Target, Tctex1 domain-containing protein 2 from Steinernema: MQQATEKDPEAERDGFVLRPPPSLKFPKSDAKRRVERVVAEALHDKSYEASAVPQWTEEVAACVRAELADLKLPRYKFVVQVSIGEQRGQGLSINSGVFWDSDTDATVGLLYSRDTFFCQVTIYAVYSY

Starting design, a 63-residue minibinder: NSLTIDSTLRKEDGKLIMELPITPKDPKARFTVKSTQKGNKLIIIIKEKGSDSPIVTRVEIDN

Predicted structure:
């Protein structure tokens, strides 16, 4: 049974890889853990400062994209969304949705929250055949 | 005071289409939204009237 789940008959029949092998699929749990770590490392020593926030979004996006590139998944394109704002006691809701092939494409969201600011990161992992 | 950002991403004709509708919870709240796009990078600044603490949203897309 294990051999049958590792073989995609359509991929073998056509001579093309139609879906990523398991080792090249987007690893949602590992990716989320890695991204949470680098976001915290980038922001742990910061307190809200409005003039710095644009630069912080640039730094966080860069760290997140570097982690995603280090996964070595060349058939994926990534979209990285970073939102930073002051923690003022009112709610901010960030929702994400996708309309695509759920077998290969993925989205990961995470919230890094501090006493004076929040940072929401959303990753869209898009498989390109 | 509070607002919602609904991000969606879809594939259409070989392109990625992203939408980020922004909805204030209080319909009387006044917000300005300014966006700047340079290549594969989009920066959206959302500022409530009377506030010096904007929300900054950055979107970056792989080439």
């Amino acid at each position: 049974m294990q051999q049958a789940t590792e073989k995609d008959p359509e991929a073998e029949r056509d001579g093309f890889v139609l879906r990523p092998p398991p080792s090249l699929k987007f690893p949602k749990s590992d990716a989320k853990r890695r991204v949470e770590r680098v976001v915290a490392e980038a922001l742990h020593d910061k307190s809200y400062e409005a003039s710095a926030v644009p630069q912080w979004t640039e730094e966080v996006a860069a760290c997140v994209r570097a982690e995603l590139a280090d996964l070595k998944l060349p058939r994926y394109k990534f979209v990285v969304q970073v939102s930073i704002g002051e923690q003022r006691g009112q709610g901010l809701s960030i929702n994400s949705g996708v309309f695509w092939d759920s077998d290969t494409d993925a989205t990961v969201g995470l919230l890094y929250s501090r006493d004076t600011f929040f940072c929401q990161v959303t990753i869209y992992a898009v498989y390109s055949y | 005071n509070s607002l919602t950002i609904d991000s969606t991403l879809r594939k259409e004709d070989g392109k990625l289409i992203m939408e980020l509708p922004i909805t204030p919870k209080d319909p009387k709240a006044r917000f300005t939204v300014k966006s700047t796009q340079k290549g594969n990078k989009l920066i959206i600044i959302i500022k409530e009237k009377g506030s010096d603490s904007p929300i900054v949203t950055r979107v970056e897309i792989d080439n």

The site lay along two target strands and the neighbouring helical surface. The binder's first strand paired with target S93 to F99, and its sixth with target F78 to I84, beside helical target residues V53 to R65. All structures and outcomes here were computed, and experiments might show otherwise. Each candidate carried mutations in the binder and was compared with the incumbent, the best design up to that point.

Candidate 1 (R10P, K28D, E60D, N63I) scored far below the starting design. P10 lost the arginine's packing on target F99, while D60 kept the salt bridge to target R65 but no longer reached target A61. The binder shifted, releasing its N-terminal contacts with target G91 and S93. Proline may have distorted the first strand, although its effect was not isolated.

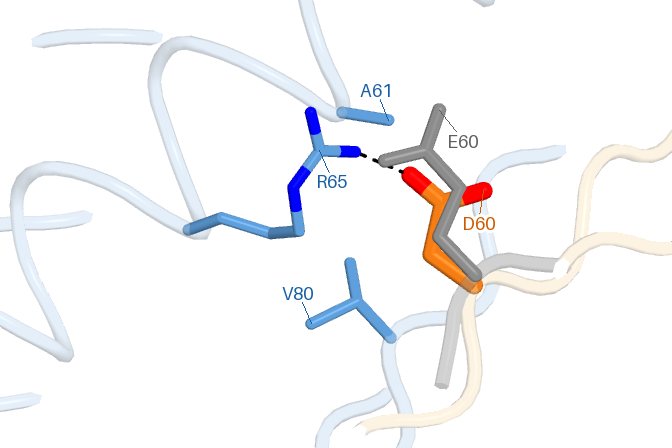
E60D beside target A61, R65 and V80, with the old side chain gray, the new one orange and target residues blue. Throughout, dashed lines are the polar contacts of just the one model drawn; the description keeps to bonds found in a majority of the models.

With D6I, L9V, I55K and E60P, candidate 2 was predicted to bind far more weakly. It could not be placed reliably, so its contacts were unknown. Proline lacks an amide hydrogen and could have disrupted the backbone pairing of position 60 with target V80. I55K also put a charge where isoleucine had rested against hydrophobic target L92 and F118.

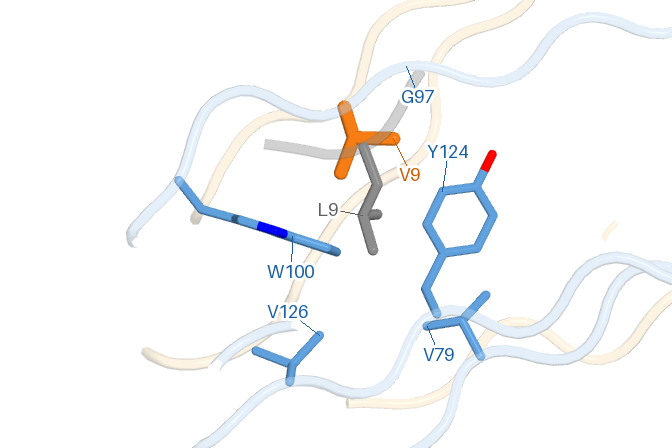
L9V laid onto the earlier design's pose, with target V79, W100 and Y124.

Candidate 3, carrying L9Q and L20M, was greatly inferior by the score. Binder L9 had nestled against target V79, W100 and Y124. Glutamine kept the backbone bonds and aromatic contacts but lost target V79, and binder M18 parted from target Y124. Position 20 only grazed target Q81 in either form, so a polar amide on this hydrophobic patch was the likelier cause.

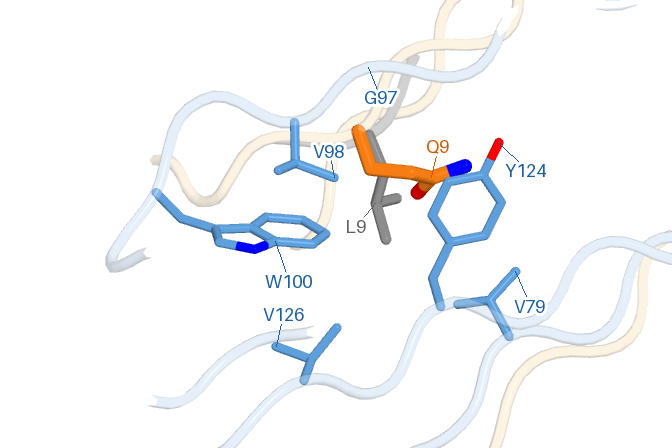
L9Q among target V79, W100, Y124 and V126.

L9K and D62S, in candidate 4, made the modelled interaction much weaker. Like glutamine, K9 stayed paired with the target strand but lost target V79. S62 retained hydrogen bonds to the backbone of target F78 while giving up the salt bridge to target R65 and packing on target K77 and F78. Either mutation could have contributed.

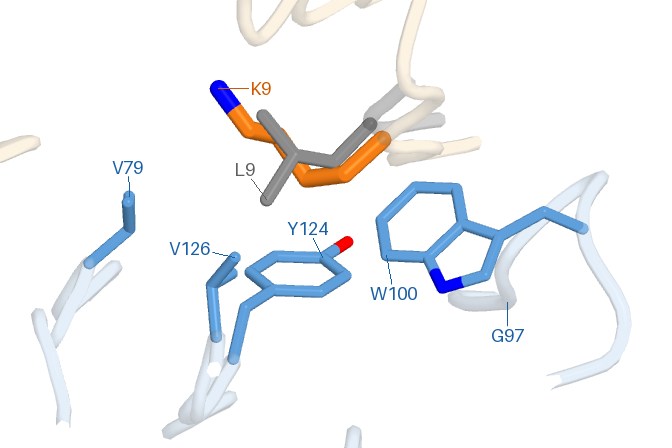
L9K with target V79, G97, W100 and Y124.

Candidate 5 combined L3I, L9D, R10A and E60K and scored far below the incumbent. No dependable binding geometry emerged. On chemical grounds, D9 would have brought a carboxylate to the hydrophobic patch, and K60 would have set a positive charge beside target R65, formerly the salt-bridge partner of that position.

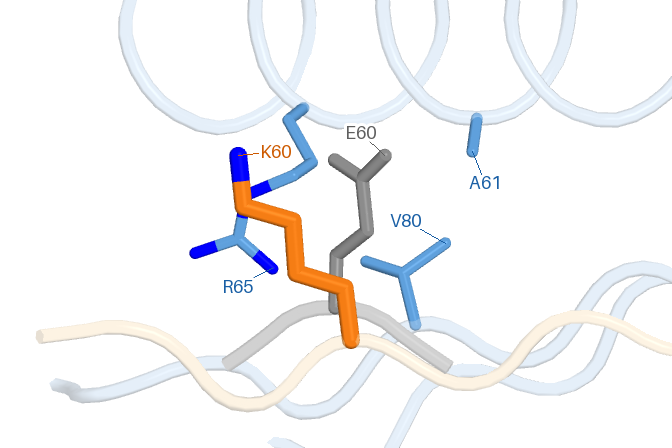
E60K near target A61, R65 and V80.

Weaker binding was predicted for L9G, E48D, R58H and N63Q.

Candidate 6, which carried these mutations, only brushed the target at G9, having lost both the leucine's packing and its backbone bonds. Binder K11 also left target W100. D48 gained a salt bridge to target R88 and H58 added contact with target A61, but these apparently did not compensate.

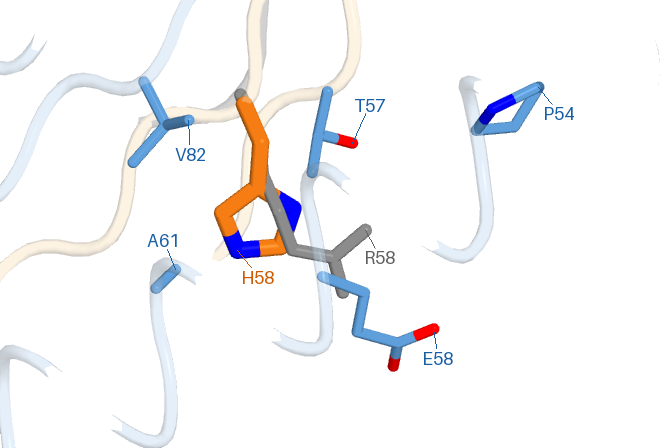
R58H with target T57, E58, A61 and V82.

Candidate 7 (L3F, K11I, V56I, R58Q) was inferior by the score. I56 preserved the valine's contacts with target V53, P54 and T57. However, F3 lost its backbone bond to target S93, I11 lost the salt bridge to target D105, and Q58 no longer lay against target T57 and E58. These losses could not be weighed separately.

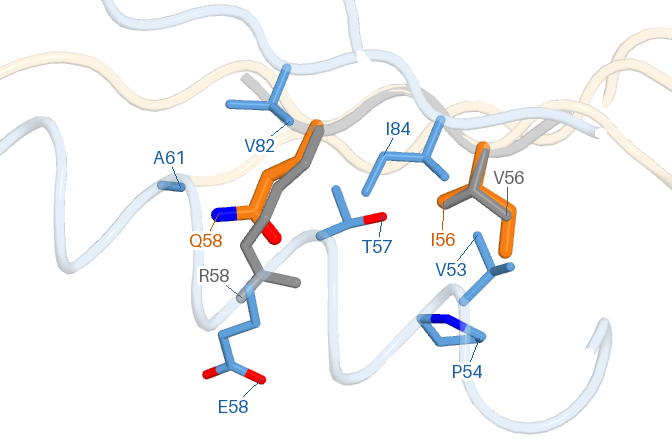
V56I and R58Q facing target V53, P54, T57 and E58.

In candidate 8, D6P, R10Q, D52F and D62E weakened the modelled interaction. P6 lost the aspartate's hydrogen bond to target N95, and neighbouring binder I5 lost its backbone bond to the same residue. Q10 still met target F99 and E62 still paired with target R65, suggesting that the proline's disturbance of the strand mattered most.

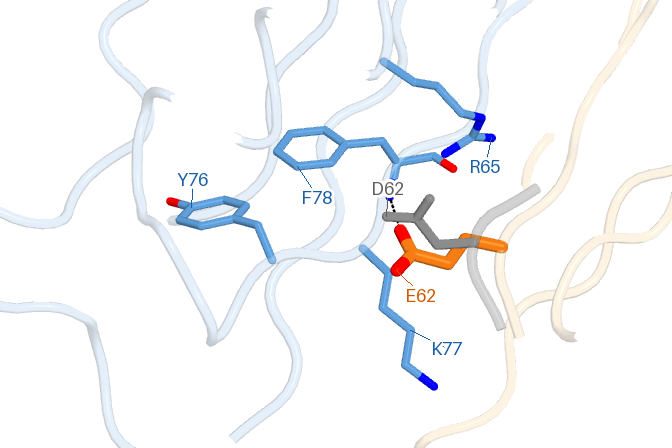
D62E beside target R65, K77 and F78.

Candidate 9, with N1H and K11I, scored below the incumbent. Position 1 remained at the fringe of the site, near target Q90. I11 kept contact with target W100 but lost target V126 and the salt bridge to target D105. This pointed to a preference for a long, positively charged side chain at position 11.

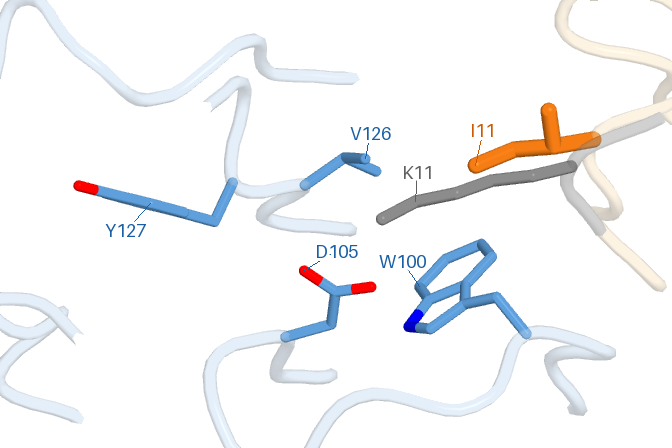
K11I with target W100, D105 and V126.

S2Q, K11Y, T57E and R58N gave candidate 10, which was predicted to bind more weakly. Y11 made only glancing contacts and could not replace the charge pairing with target D105. E57 hydrogen-bonded to target Q81 and S83, and N58 to target T57, although N58 lost target E58. The added polar bonds seemingly did not offset the losses.

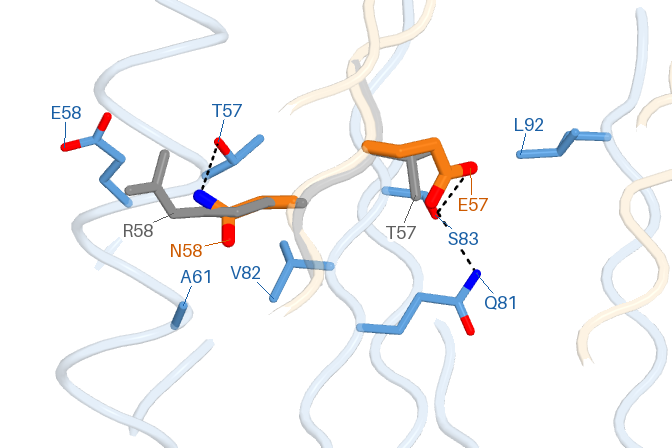
Binder R58N and T57E with target T57, E58, Q81 and S83.

Candidate 11 carried L9M, M18Q, V59I and N63Q and was inferior by the score. M9, I59 and Q63 each reproduced the contacts of the residue they replaced. Q18 exchanged packing on target V79 and Y124 for a hydrogen bond to target Q81. Reduced hydrophobic cover from the binder's second strand was therefore a plausible explanation.

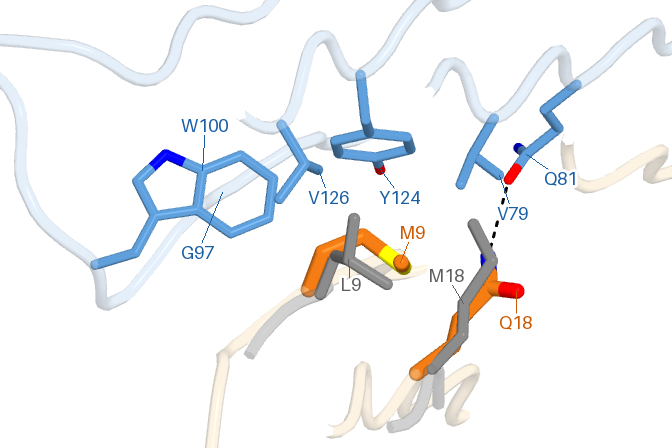
L9M and M18Q around target V79, Q81, W100 and Y124.

Candidate 12 carried L20I and T57V and scored above the incumbent. V57 stayed against target Q81 but gave up the threonine's hydrogen bond to target S83, while I20 remained marginal to the interface. No new contact explained the gain. Valine may have been easier to bury, or the new residues may have steadied the fold. Both mutations were carried forward in the new incumbent.

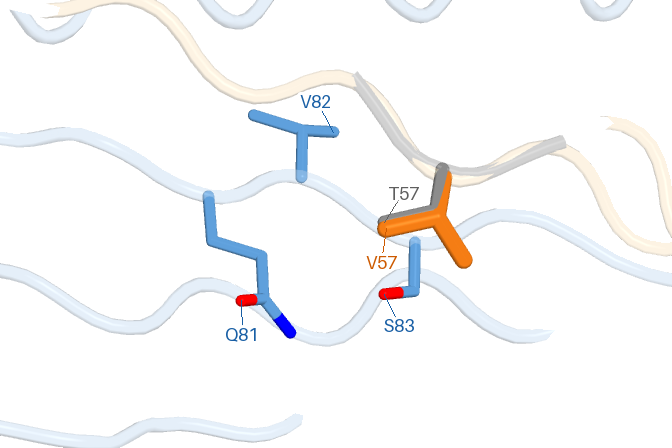
Binder T57V beside target Q81, V82 and S83.

Adding L3P, R10M, M18Y and D62Y in candidate 13 made the modelled interaction far weaker. P3 lost the backbone bond to target S93, and Y18 did not maintain the methionine's contact with target Y124. Y62 lay against target R65, F78 and V80 but formed no salt bridge. Strand pairing and hydrophobic cover thus both appeared to suffer.

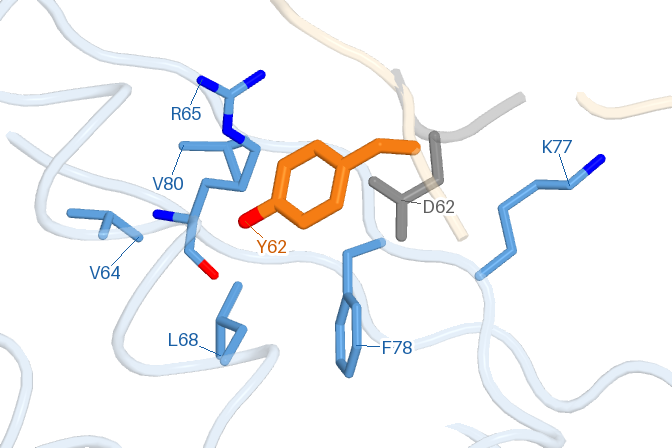
D62Y among target R65, K77, F78 and V80.

Candidate 14 (S2G, I55S, R58D, E60D) scored far below the incumbent. The small, polar S55 lost the isoleucine's packing on target L92 and F118. D58 lost contact with target E58, possibly through repulsion between carboxylates, and D60 touched target R65 without a salt bridge. No single mutation could be held responsible.

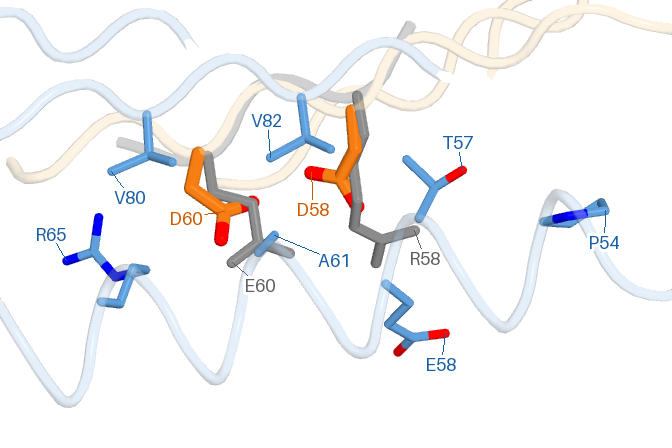
R58D and E60D opposite target T57, E58, A61 and R65.

With L9M, D52M, V56N and I61W, candidate 15 scored about level with the incumbent, which was retained. M9 again covered target V79, W100 and Y124, consistent with tolerance for a flexible hydrophobic residue there. N56 lost target T57 but kept its backbone bond to target I84. W61 remained on target V79 and added a bond from its backbone to target R65.

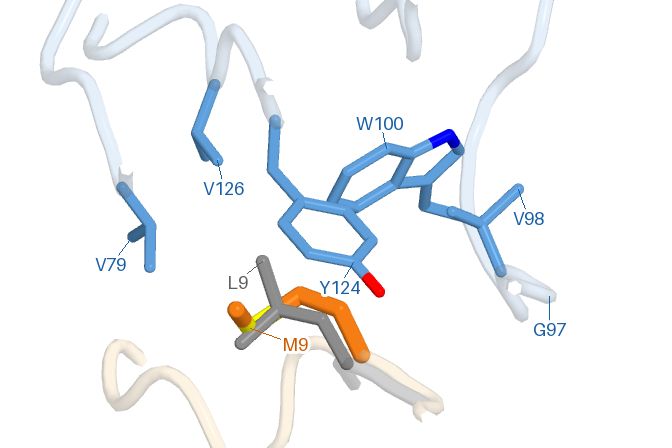
L9M against target V79, W100 and Y124.

K11R and K41E left the predicted binding of candidate 16 essentially unchanged, and the incumbent stood. R11 preserved the salt bridge to target D105, trading contact with target W100 for a hydrogen bond to the backbone of target Y127. E41 had no lasting target contact. Binder R58 gained hydrogen bonds to target P54 and T57, without evident benefit.

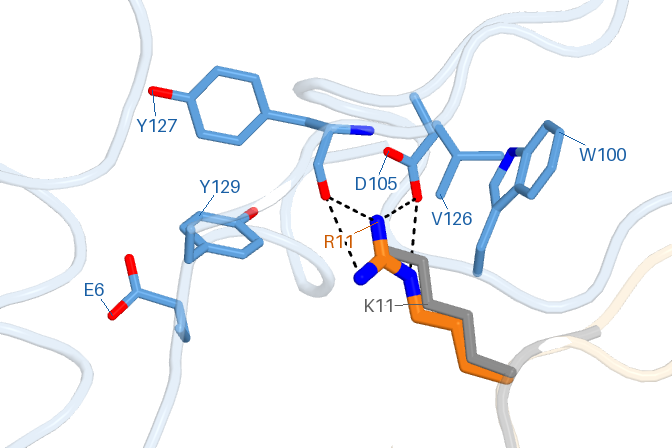
K11R with target W100, D105 and Y127.

Candidate 17, bearing L9D and M18Q, was predicted to bind much more weakly. D9 lost target V79 and the backbone bonds to target G97 and F99, and Q18 merely skimmed target Y124. Two nonpolar side chains over the same patch had become polar, probably making them costly to remove from water on binding.

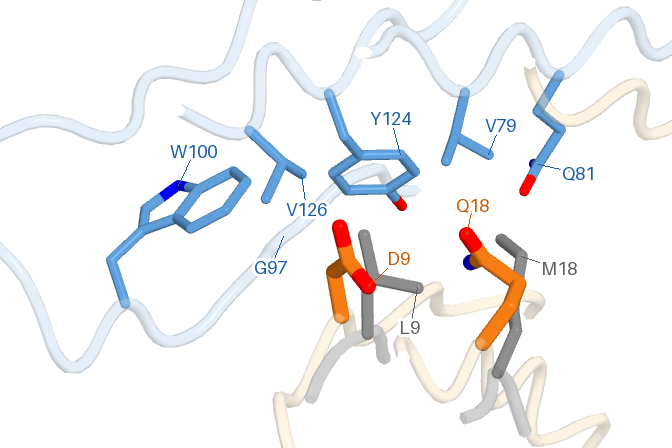
L9D and M18Q near target V79, Q81, W100 and Y124.

Candidate 18 (L9K, R10F, E12R, E60R) was far inferior by the score. Positions 9 and 10 came away from the target, and the binder shifted so that its I17 paired with target F99 instead. R60 kept the backbone bond to target V80 but sat close to target R65, where like charges would be expected to repel.

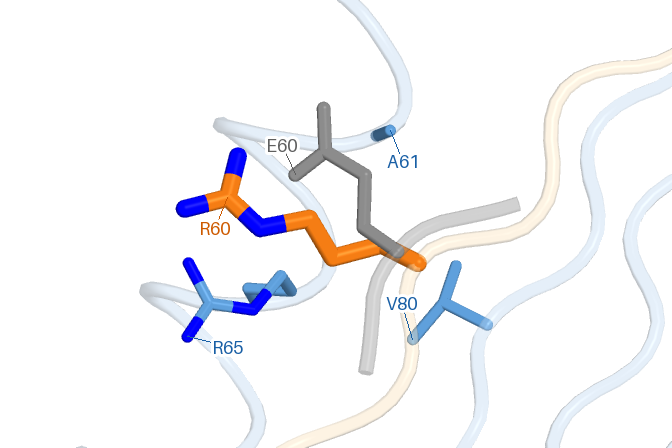
E60R beside target A61, R65 and V80.

Candidate 19 combined K11R, K41E, L42R and E60F and was predicted to bind more tightly, becoming the incumbent. R11 engaged both target W100 and D105, whereas E41 and R42 made no persistent target contact. F60 gave up the salt bridge but stayed against target R65 and paired with target V80; an aromatic ring can interact favorably with an arginine. K11R and K41E had been neutral in candidate 16, which showed the same new hydrogen bonds from binder R58. The gain therefore probably involved E60F, L42R or both, of which only F60 contacted the target.

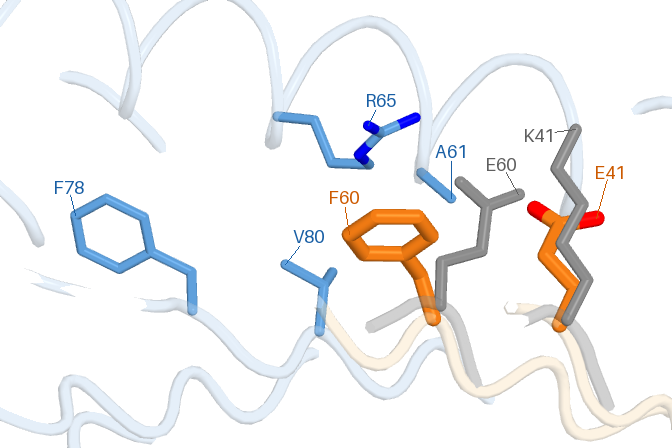
E60F and K41E with target A61, R65, F78 and V80.

Candidate 19 was the best design overall and scored above the start, from which it differed by K11R, L20I, K41E, L42R, T57V and E60F. Its interface was predicted with confidence and retained both strand pairings.

Final design: NSLTIDSTLRREDGKLIMEIPITPKDPKARFTVKSTQKGNERIIIIKEKGSDSPIVVRVFIDN

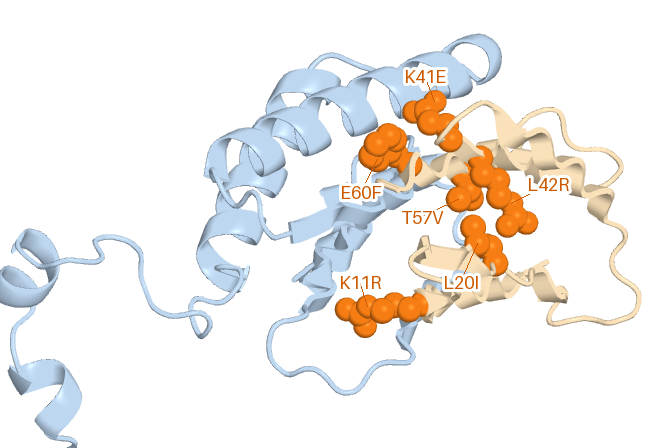
The final complex, with the target pale blue, the binder pale orange and side chains differing from the start as orange spheres.

Overall, the predictions favored a binder that paired its backbone with both target strands, through binder positions 3 to 9 and 56 to 62. On the first strand they favored leucine at position 9, with methionine apparently tolerated, over target V79, W100 and Y124, supported by binder M18. Position 11 was best served by lysine or arginine reaching target D105. On the sixth strand, the favored design had hydrophobic I55 at target L92, V57 at target Q81, R58 along the target helix and F60 against target R65, followed by D62 at target F78. Neither the hydrogen bond from position 57 nor the salt bridge from position 60 was indispensable.

The predictions disfavored candidates with proline in either pairing strand, small or polar residues at 9 or 55, glutamine or tyrosine at 18, an uncharged residue at 11, a positive charge at 60, or replacement of binder R58 or D62. Because every candidate carried several mutations, these preferences for individual positions remained inferences.